# Side-chain choices in a minibinder against the mRNA interferase YoeB

A binder for this site on YoeB, an mRNA interferase from the Terrabacteria group, faced a mixed chemical problem. The site centred on a loop containing glycines and a few nonpolar side chains, with acidic and basic residues in and around it. Covering such a surface strips water from polar groups, and the binder has to repay that cost with suitable partners and a close fit.

Target sequence: MNFNTRGGLKLQIEISNKKLGKKLYDLNALSKDIGFEMAKKLKQRISELDAAENFKEYLDTGLGDPHPLVGNLDKHFGIKINKNYRLIVEPLSEKLDNNSLKKCEKVNLKGVADYHDGKCEWLIP

Starting sequence of the 63-residue minibinder: NPETEEEYKEDLKQRIKKKDSILKGKYLKVAYKDLPKFTNKELEDILEALTEYMDEEFDAKHQ

The two are predicted to dock like this:
């Protein structure tokens, strides 16, 4: 187990779907599936999340224009990858008010999707 | 998803203002009072551009 030296407490990134997790660690495989530019941006968004101390801190950066989703993805947030696609994340928090999100130190990555009009069309997994 | 066209437009305007504030006014050339004069598509384009400028400034700081 390697210690992380990036300043103590940080947001933990969980990936419950094991196939998705393996794909996200293999940039060549990811690039083949979704293209190099999308894969690069996705890795960038994951790195930005990993650098935050809690989910509210990430939201306050504005990076990727994060905002809450509705319907089947209630309690999830979309983070822009490109014009059409978003990284879908679920903060592991009981409530989604600002004070609760400041205490949220874990998110679950669900995948990348085209989300519009309450519909979610998954690209990955 | 906002419930109405008006709620959606208000959401777009607030996200534009937030990003403009983070960018210290460098890129938005429209006064906030004039944002209601734009269509939702135009506001979406403005928001997309500001989101990209934020990425560019992040990249420049972390070269």
């Amino acid at each position: 187990m390697n210690f992380n030296t990036r300043g103590g407490l940080k947001l933990q990134i969980e990936i419950s779907n094991k196939k998705l997790g393996k794909k996200l660690y293999d940039l060549n495989a990811l690039s083949k599936d979704i293209g190099f530019e999308m894969a690069k941006k996705l890795k960038q968004r994951i790195s930005e999340l990993d650098a935050a101390e809690n989910f509210k801190e990430y939201l306050d950066t504005g990076l990727g224009d994060p905002h809450p989703l509705v319907g089947n993805l209630d309690k999830h947030f979309g983070i822009k990858i490109n014009k059409n696609y978003r990284l879908i994340v679920e903060p592991l928090s009981e409530k989604l008010d600002n004070n609760s999100l400041k205490k949220c130190e874990k998110v679950n990555l669900k995948g990348v999707a085209d989300y519009h009009d309450g519909k979610c069309e998954w690209l990955i997994p | 998803n906002p419930e109405t066209e008006e709620e959606y437009k208000e959401d777009l305007k607030q996200r534009i203002k937030k990003k403009d504030s983070i960018l210290k006014g460098k890129y938005l050339k429209v006064a906030y009072k004039d944002l209601p004069k734009f269509t939702n598509k135009e506001l979406e384009d403005i928001l997309e551009a500001l989101t990209e400028y934020m990425d560019e400034e992040f990249d420049a700081k972390h070269q």

All structures, and whether each mutation helped or hurt binding, were predicted by computation and never checked by experiment. Each step was compared with the parent sequence, meaning the best design up to that point.

Step 1. The predicted effect of K19Q was positive and large. In helix 1 of the binder, K19 had lain against target D65 and formed a salt bridge with it. Q19 instead rested on target G62 and hydrogen-bonded to its backbone. Glycine leaves its main chain accessible, so a neutral amide probably suited this spot, particularly as binder R15 already supplied D65 with a countercharge. K19Q entered the parent sequence.

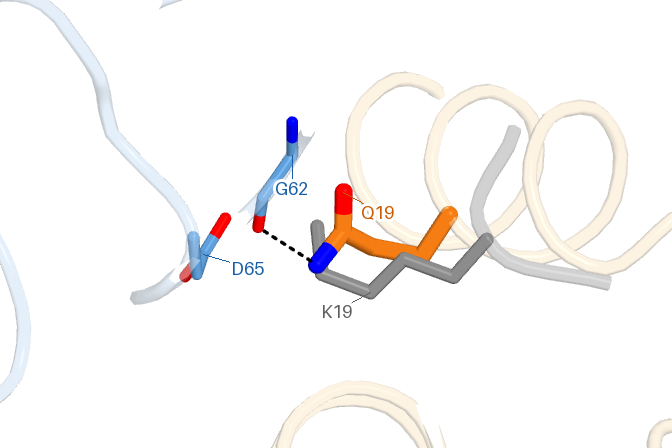
K19Q beside target G62 and D65, with the old side chain in gray, the new one in orange and target residues in blue. Only one of the repeated predictions is pictured each time, with dashes for its possible hydrogen bonds; only those that persist from model to model count as bonds in the text.

Step 2. Q19G+E48M had a strongly negative predicted effect. In the parent, binder Q19 bonded to the backbone of target G62, and binder E48, in helix 3, formed a salt bridge with target K80. The variant could not be placed reliably on the target. Neither new residue could make the old side-chain bond, and glycine tends to destabilize helices, but the two contributions could not be separated. The parent was kept.

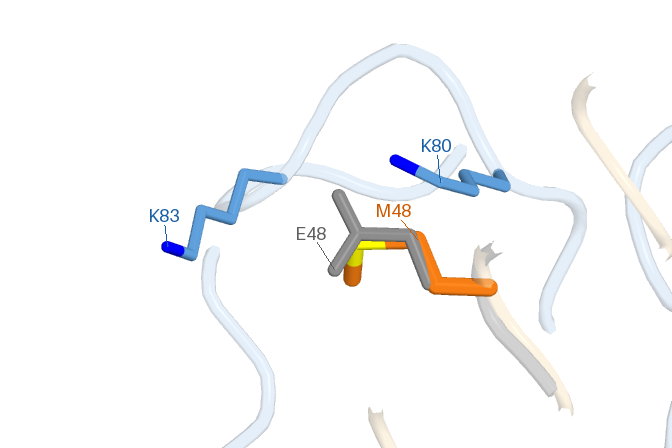
Binder E48M near target K80 and K83, with the variant laid onto the parent's pose.

Step 3. For R15L, the predicted effect was strongly negative. From helix 1, binder R15 had made a salt bridge with target D65 while both touching and hydrogen-bonding to target H67. No dependable model of the leucine variant's complex emerged. A shorter, nonpolar side chain could supply neither the charge nor the hydrogen bond, which probably accounted for the loss, and R15 stayed.

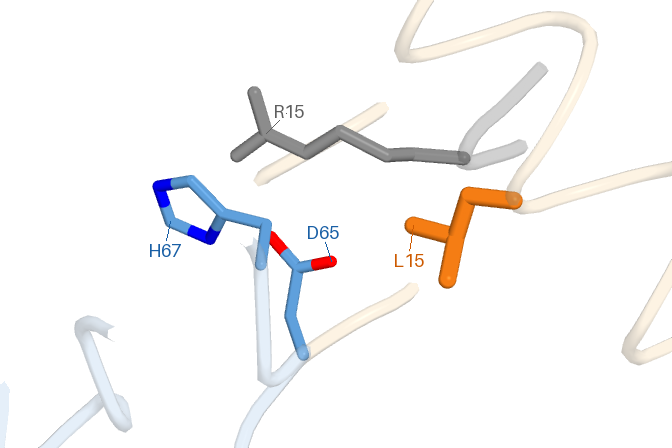
R15L superimposed on the parent's pose, with target D65 and H67.

Step 4. D59N was essentially neutral in its predicted effect. Binder residue 59, near the end of helix 3, only grazed target Q44 as either the acid or the amide. Its charge appeared to matter little at this edge of the interface, and the mutation was not carried forward.

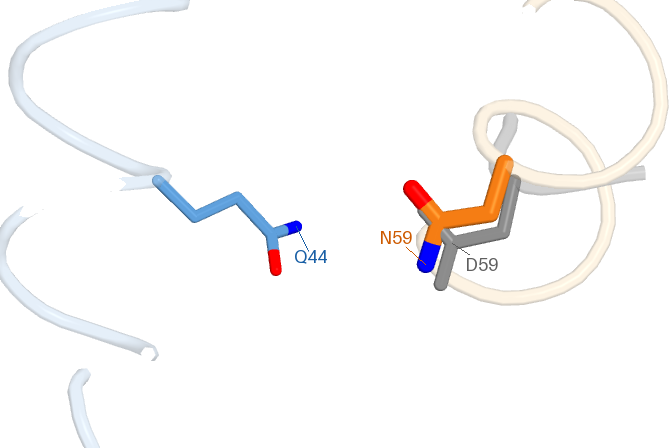
D59N next to target Q44.

Step 5. K18I produced a large negative predicted effect. Binder K18, in helix 1, had donated a hydrogen bond to the backbone of target L59, whereas the variant's position on the target was uncertain. Isoleucine has no side-chain donor and lacks the reach of lysine, so loss of that bond was a plausible cause. The parent retained K18.

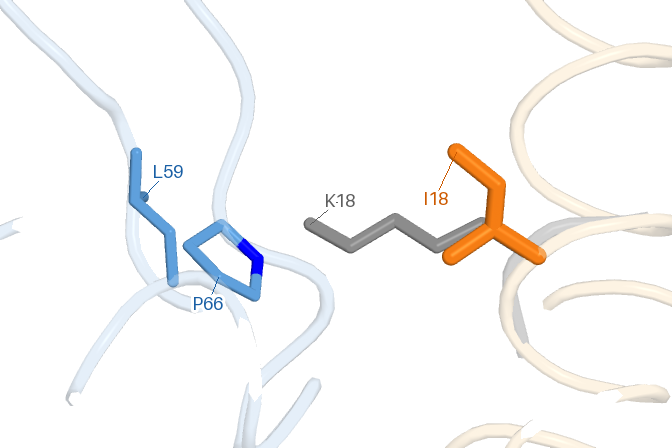
K18I laid onto the parent's pose, with target L59 and P66.

Step 6. With E48Y in the binder, predicted binding was about unchanged. The glutamate's salt bridge to target K80 gave way to a tyrosine lying against target K80, N82 and K83. The broader contact may have made up for the lost ion pair, suggesting that this position did not strictly require a charge. The parent remained as it was.

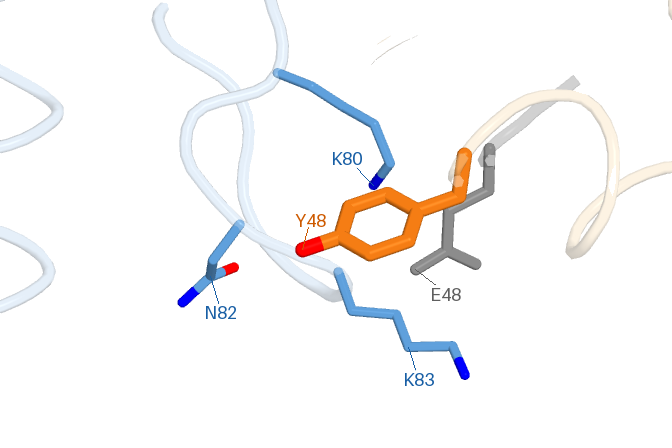
Binder E48Y with target K80, N82 and K83.

Step 7. The predicted effect of I22K was strongly negative. Binder I22, in helix 1, had brushed target D60, T61 and G62, and K22 gained a hydrogen bond to the D60 backbone. Elsewhere, the salt bridge to target K80 passed from binder E48 to binder E52, and binder M54 lost contact with target L63. Accommodating the long, charged side chain may have shifted the interface at a cost greater than the new bond repaid. I22 was kept.

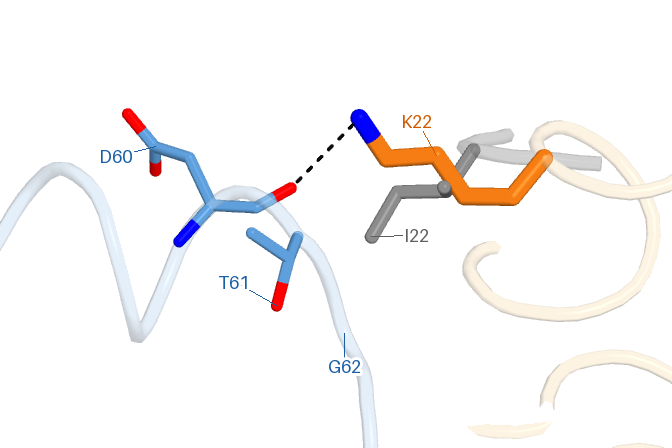
I22K alongside target D60, T61 and G62.

Step 8. Together, L47R+F58S gave a large negative predicted effect. Both positions lay in binder helix 3, where L47 had rested against target D65 and F58 against target E48 and L63. The variant had no trustworthy bound arrangement. Serine removed a broad nonpolar face and arginine added length and charge, so either or both could have been responsible. Neither was retained.

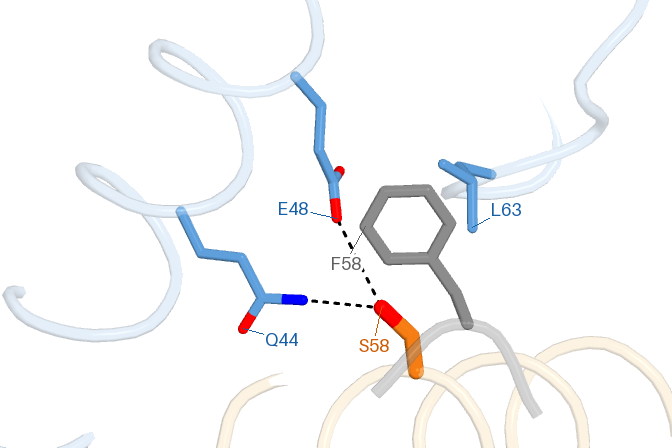
F58S with target Q44, E48 and L63.

Step 9. D55E had a negative predicted effect. Binder D55, in helix 3, had formed salt bridges with both K41 and R45 of the target. E55 kept the R45 bridge and added a hydrogen bond to the backbone of target G64, but it lost K41 and remained near the like charge of target E48. The shorter acid seemed better placed to engage both basic residues, and it stayed in the parent.

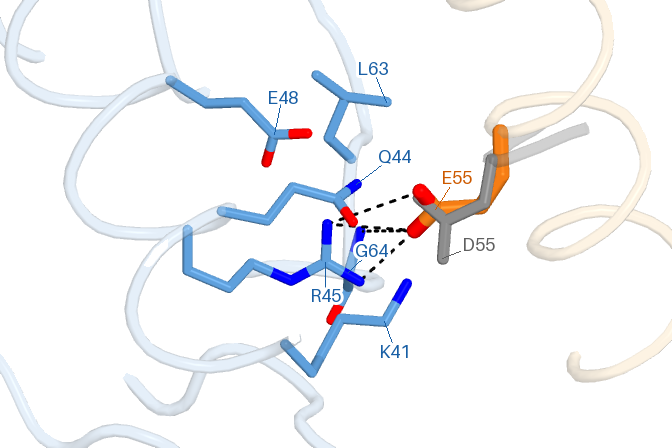
D55E among target K41, Q44, R45, E48, L63 and G64.

Step 10. For Q19L+I22N, the predicted effect was negative and large. Binder L19 still touched target G62 but could not hydrogen-bond to it, while N22 bonded to the backbone of target D60 and T61. Binder E48 lost its bridge to target K80, binder T51 and M54 lost contact with target D65 and G62 respectively, and binder D59 approached the like charge of target E48. The new bonds apparently did not offset these changes, although neither mutation could be blamed alone. The pair was set aside.

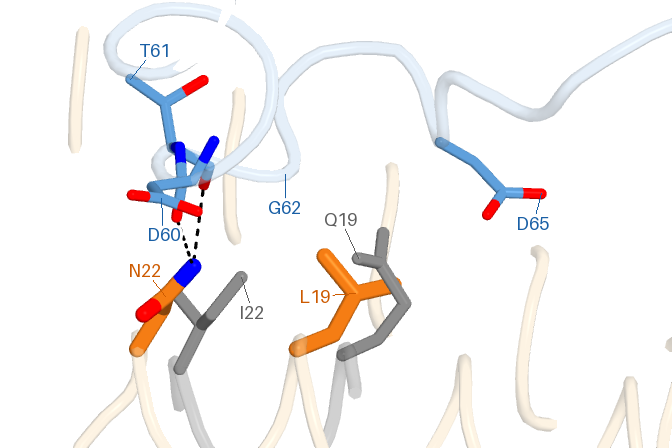
Q19L+I22N with target D60, T61, G62 and D65.

Step 11. A negative predicted effect followed from N1M+T51D. At the binder's N terminus, N1 had no persistent partner in the parent, and M1 only skimmed target G118. In helix 3, T51 had fitted against target G64 and D65, whereas D51 lay against target K80, with which binder E48 lost its packing. An acid may have been unwelcome beside D65, but T51D was not tried alone. The parent was unchanged.

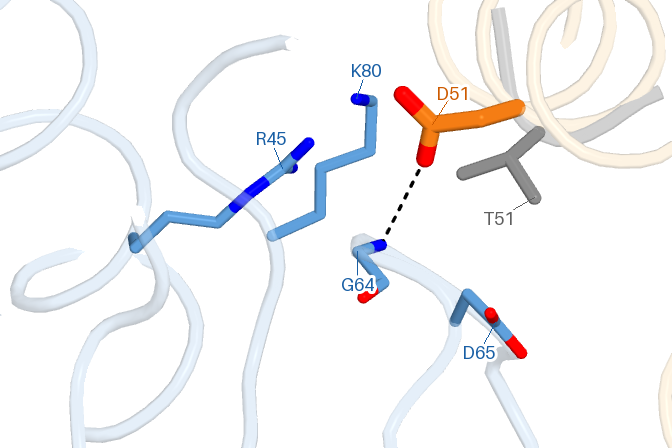
T51D with target R45, G64, D65 and K80.

Step 12. The binder mutations E48D+D59E had a positive predicted effect. D48 still lay against target K80, but in this model its salt bridge went to target K83. E59 lightly touched target K41 as well as Q44. The shorter acid at 48 may have sat more comfortably by the two lysines, though this step could not divide the credit. Both mutations joined the parent sequence.

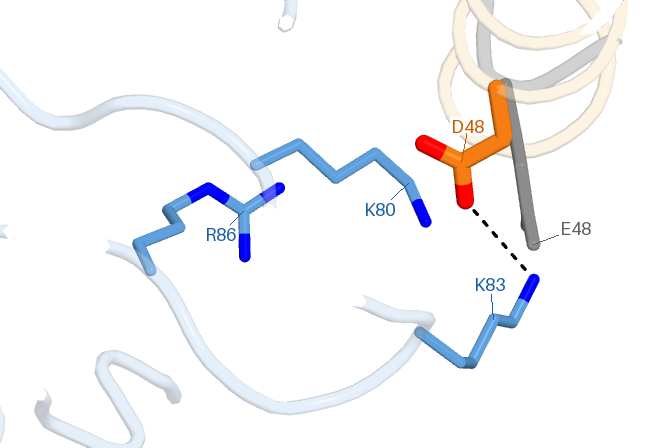
Binder E48D near target K80, K83 and R86.

Step 13. The predicted effect of M54V was positive. In binder helix 3, methionine and valine both packed against target G62 and L63, so the contacts did not explain the gain. One possibility was that the compact valine covered the same patch while giving up less side-chain freedom. M54V was carried forward.

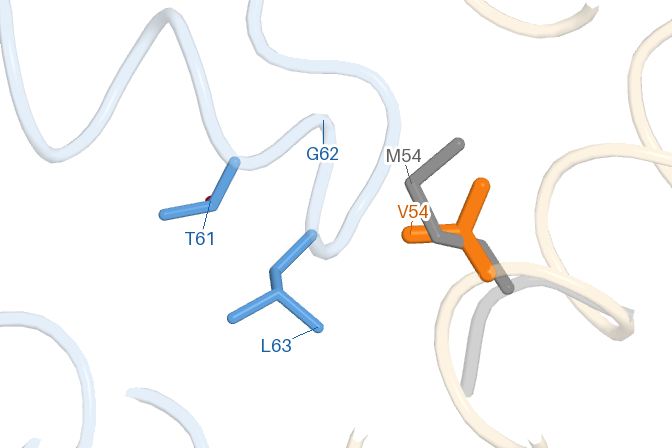
M54V beside target T61, G62 and L63.

Step 14. F58Y made no appreciable difference to predicted binding. Binder F58 contacted target L63 in this parent, and Y58 kept that contact while also reaching target E48. The shared aromatic ring probably did the useful work, with little added by the hydroxyl. The parent kept F58.

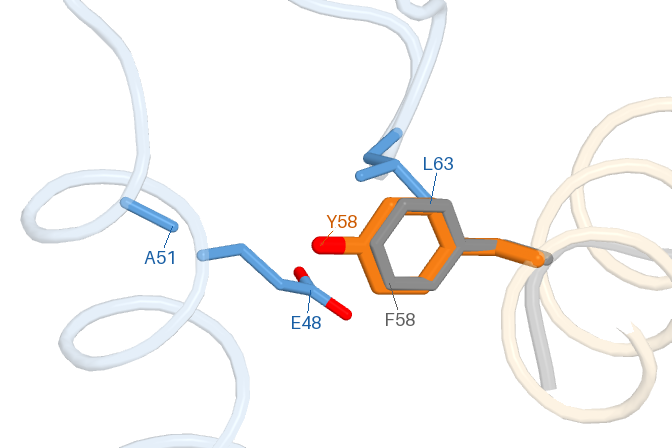
F58Y with target E48, A51 and L63.

Step 15. E52D had a neutral predicted effect. Binder E52, in helix 3, had lacked a consistent target partner. D52 formed a salt bridge with target K80, and binder D48 gained a backbone hydrogen bond with the same residue. A second acid may have offered little to a lysine that already had one nearby, and the mutation was not adopted.

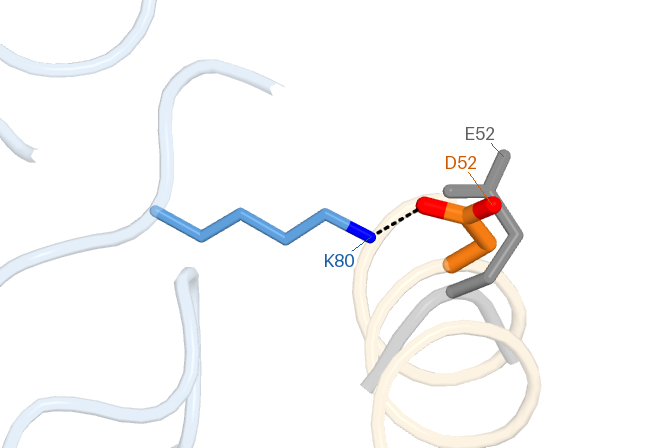
E52D next to target K80.

Step 16. E59D left predicted binding much as it was. Binder E59 had made only glancing contact with target Q44, and D59 sat near the like charge of target E48 without evident penalty. Because this reversed one mutation from step 12, it suggested that E48D had supplied that gain, although the parent now also contained V54. E59 remained.

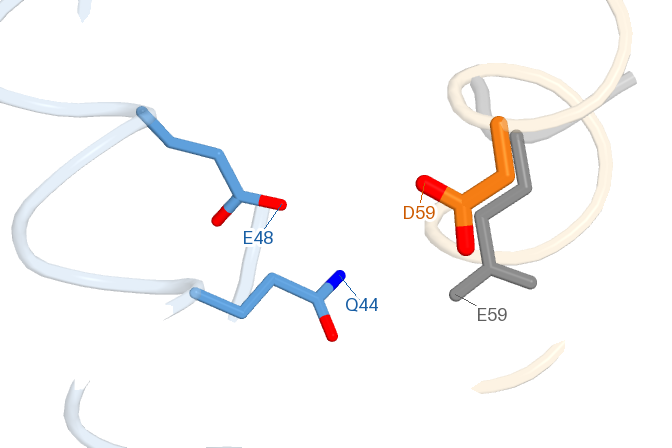
E59D with target Q44 and E48.

Step 17. For I22V, the predicted effect was neutral. Both side chains rested against target T61, so the extra carbon of isoleucine appeared dispensable as long as a branched, nonpolar residue held this binder position. The parent was retained.

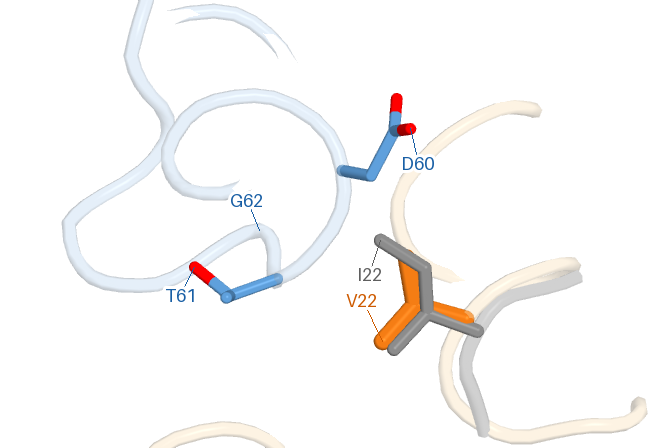
I22V alongside target D60, T61 and G62.

The best design was the variant from step 13, which carried K19Q+E48D+M54V+D59E. Its predicted binding ranked far above that of the starting sequence, and its interface was modelled with confidence.

Final sequence: NPETEEEYKEDLKQRIKKQDSILKGKYLKVAYKDLPKFTNKELEDILDALTEYVDEEFEAKHQ

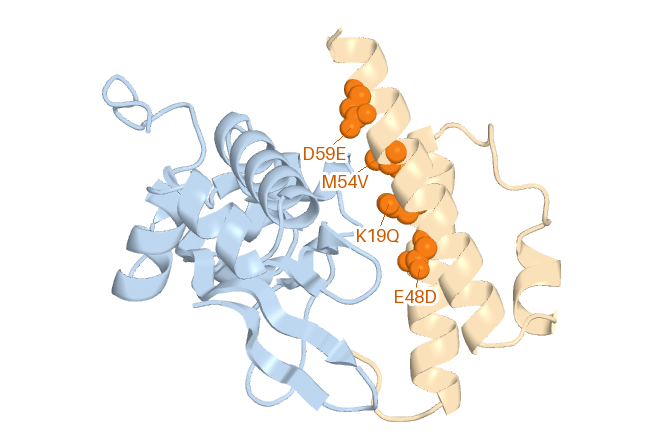
The whole final complex, with the target in pale blue, the binder in pale orange and side chains that differ from the start as orange spheres.

Taken together, the predictions favored a binder whose helix 1 offered well-placed polar groups to the target's loop and the residues just before it. Binder R15 engaged target D65 and H67, while K18 and Q19 hydrogen-bonded to the backbone of target L59 and G62. Glutamine was much preferred to lysine at 19. Binder position 22 was best served by isoleucine or valine against target T61.

On helix 3, the predictions favored short acids facing the target's basic residues, with binder D48 near target K80 and K83, and binder D55 bridging target K41 and R45. Uncharged side chains covered the loop: binder L47 and T51 around target G64 and D65, a compact valine at 54 on target G62 and L63, and an aromatic ring at 58 on L63. Binder positions 52 and 59 tolerated the conservative mutations tried.

The binder changes to avoid, according to the predictions, were nonpolar replacements at 15 or 18, lysine at 22 and a longer acid at 55. Glycine or leucine at 19, asparagine at 22, a charge at 47 or 51 and serine at 58 were also suspect, though each was seen only in a double mutant. An added hydrogen bond or salt bridge did not by itself improve predicted binding, least of all when established contacts were lost along with it.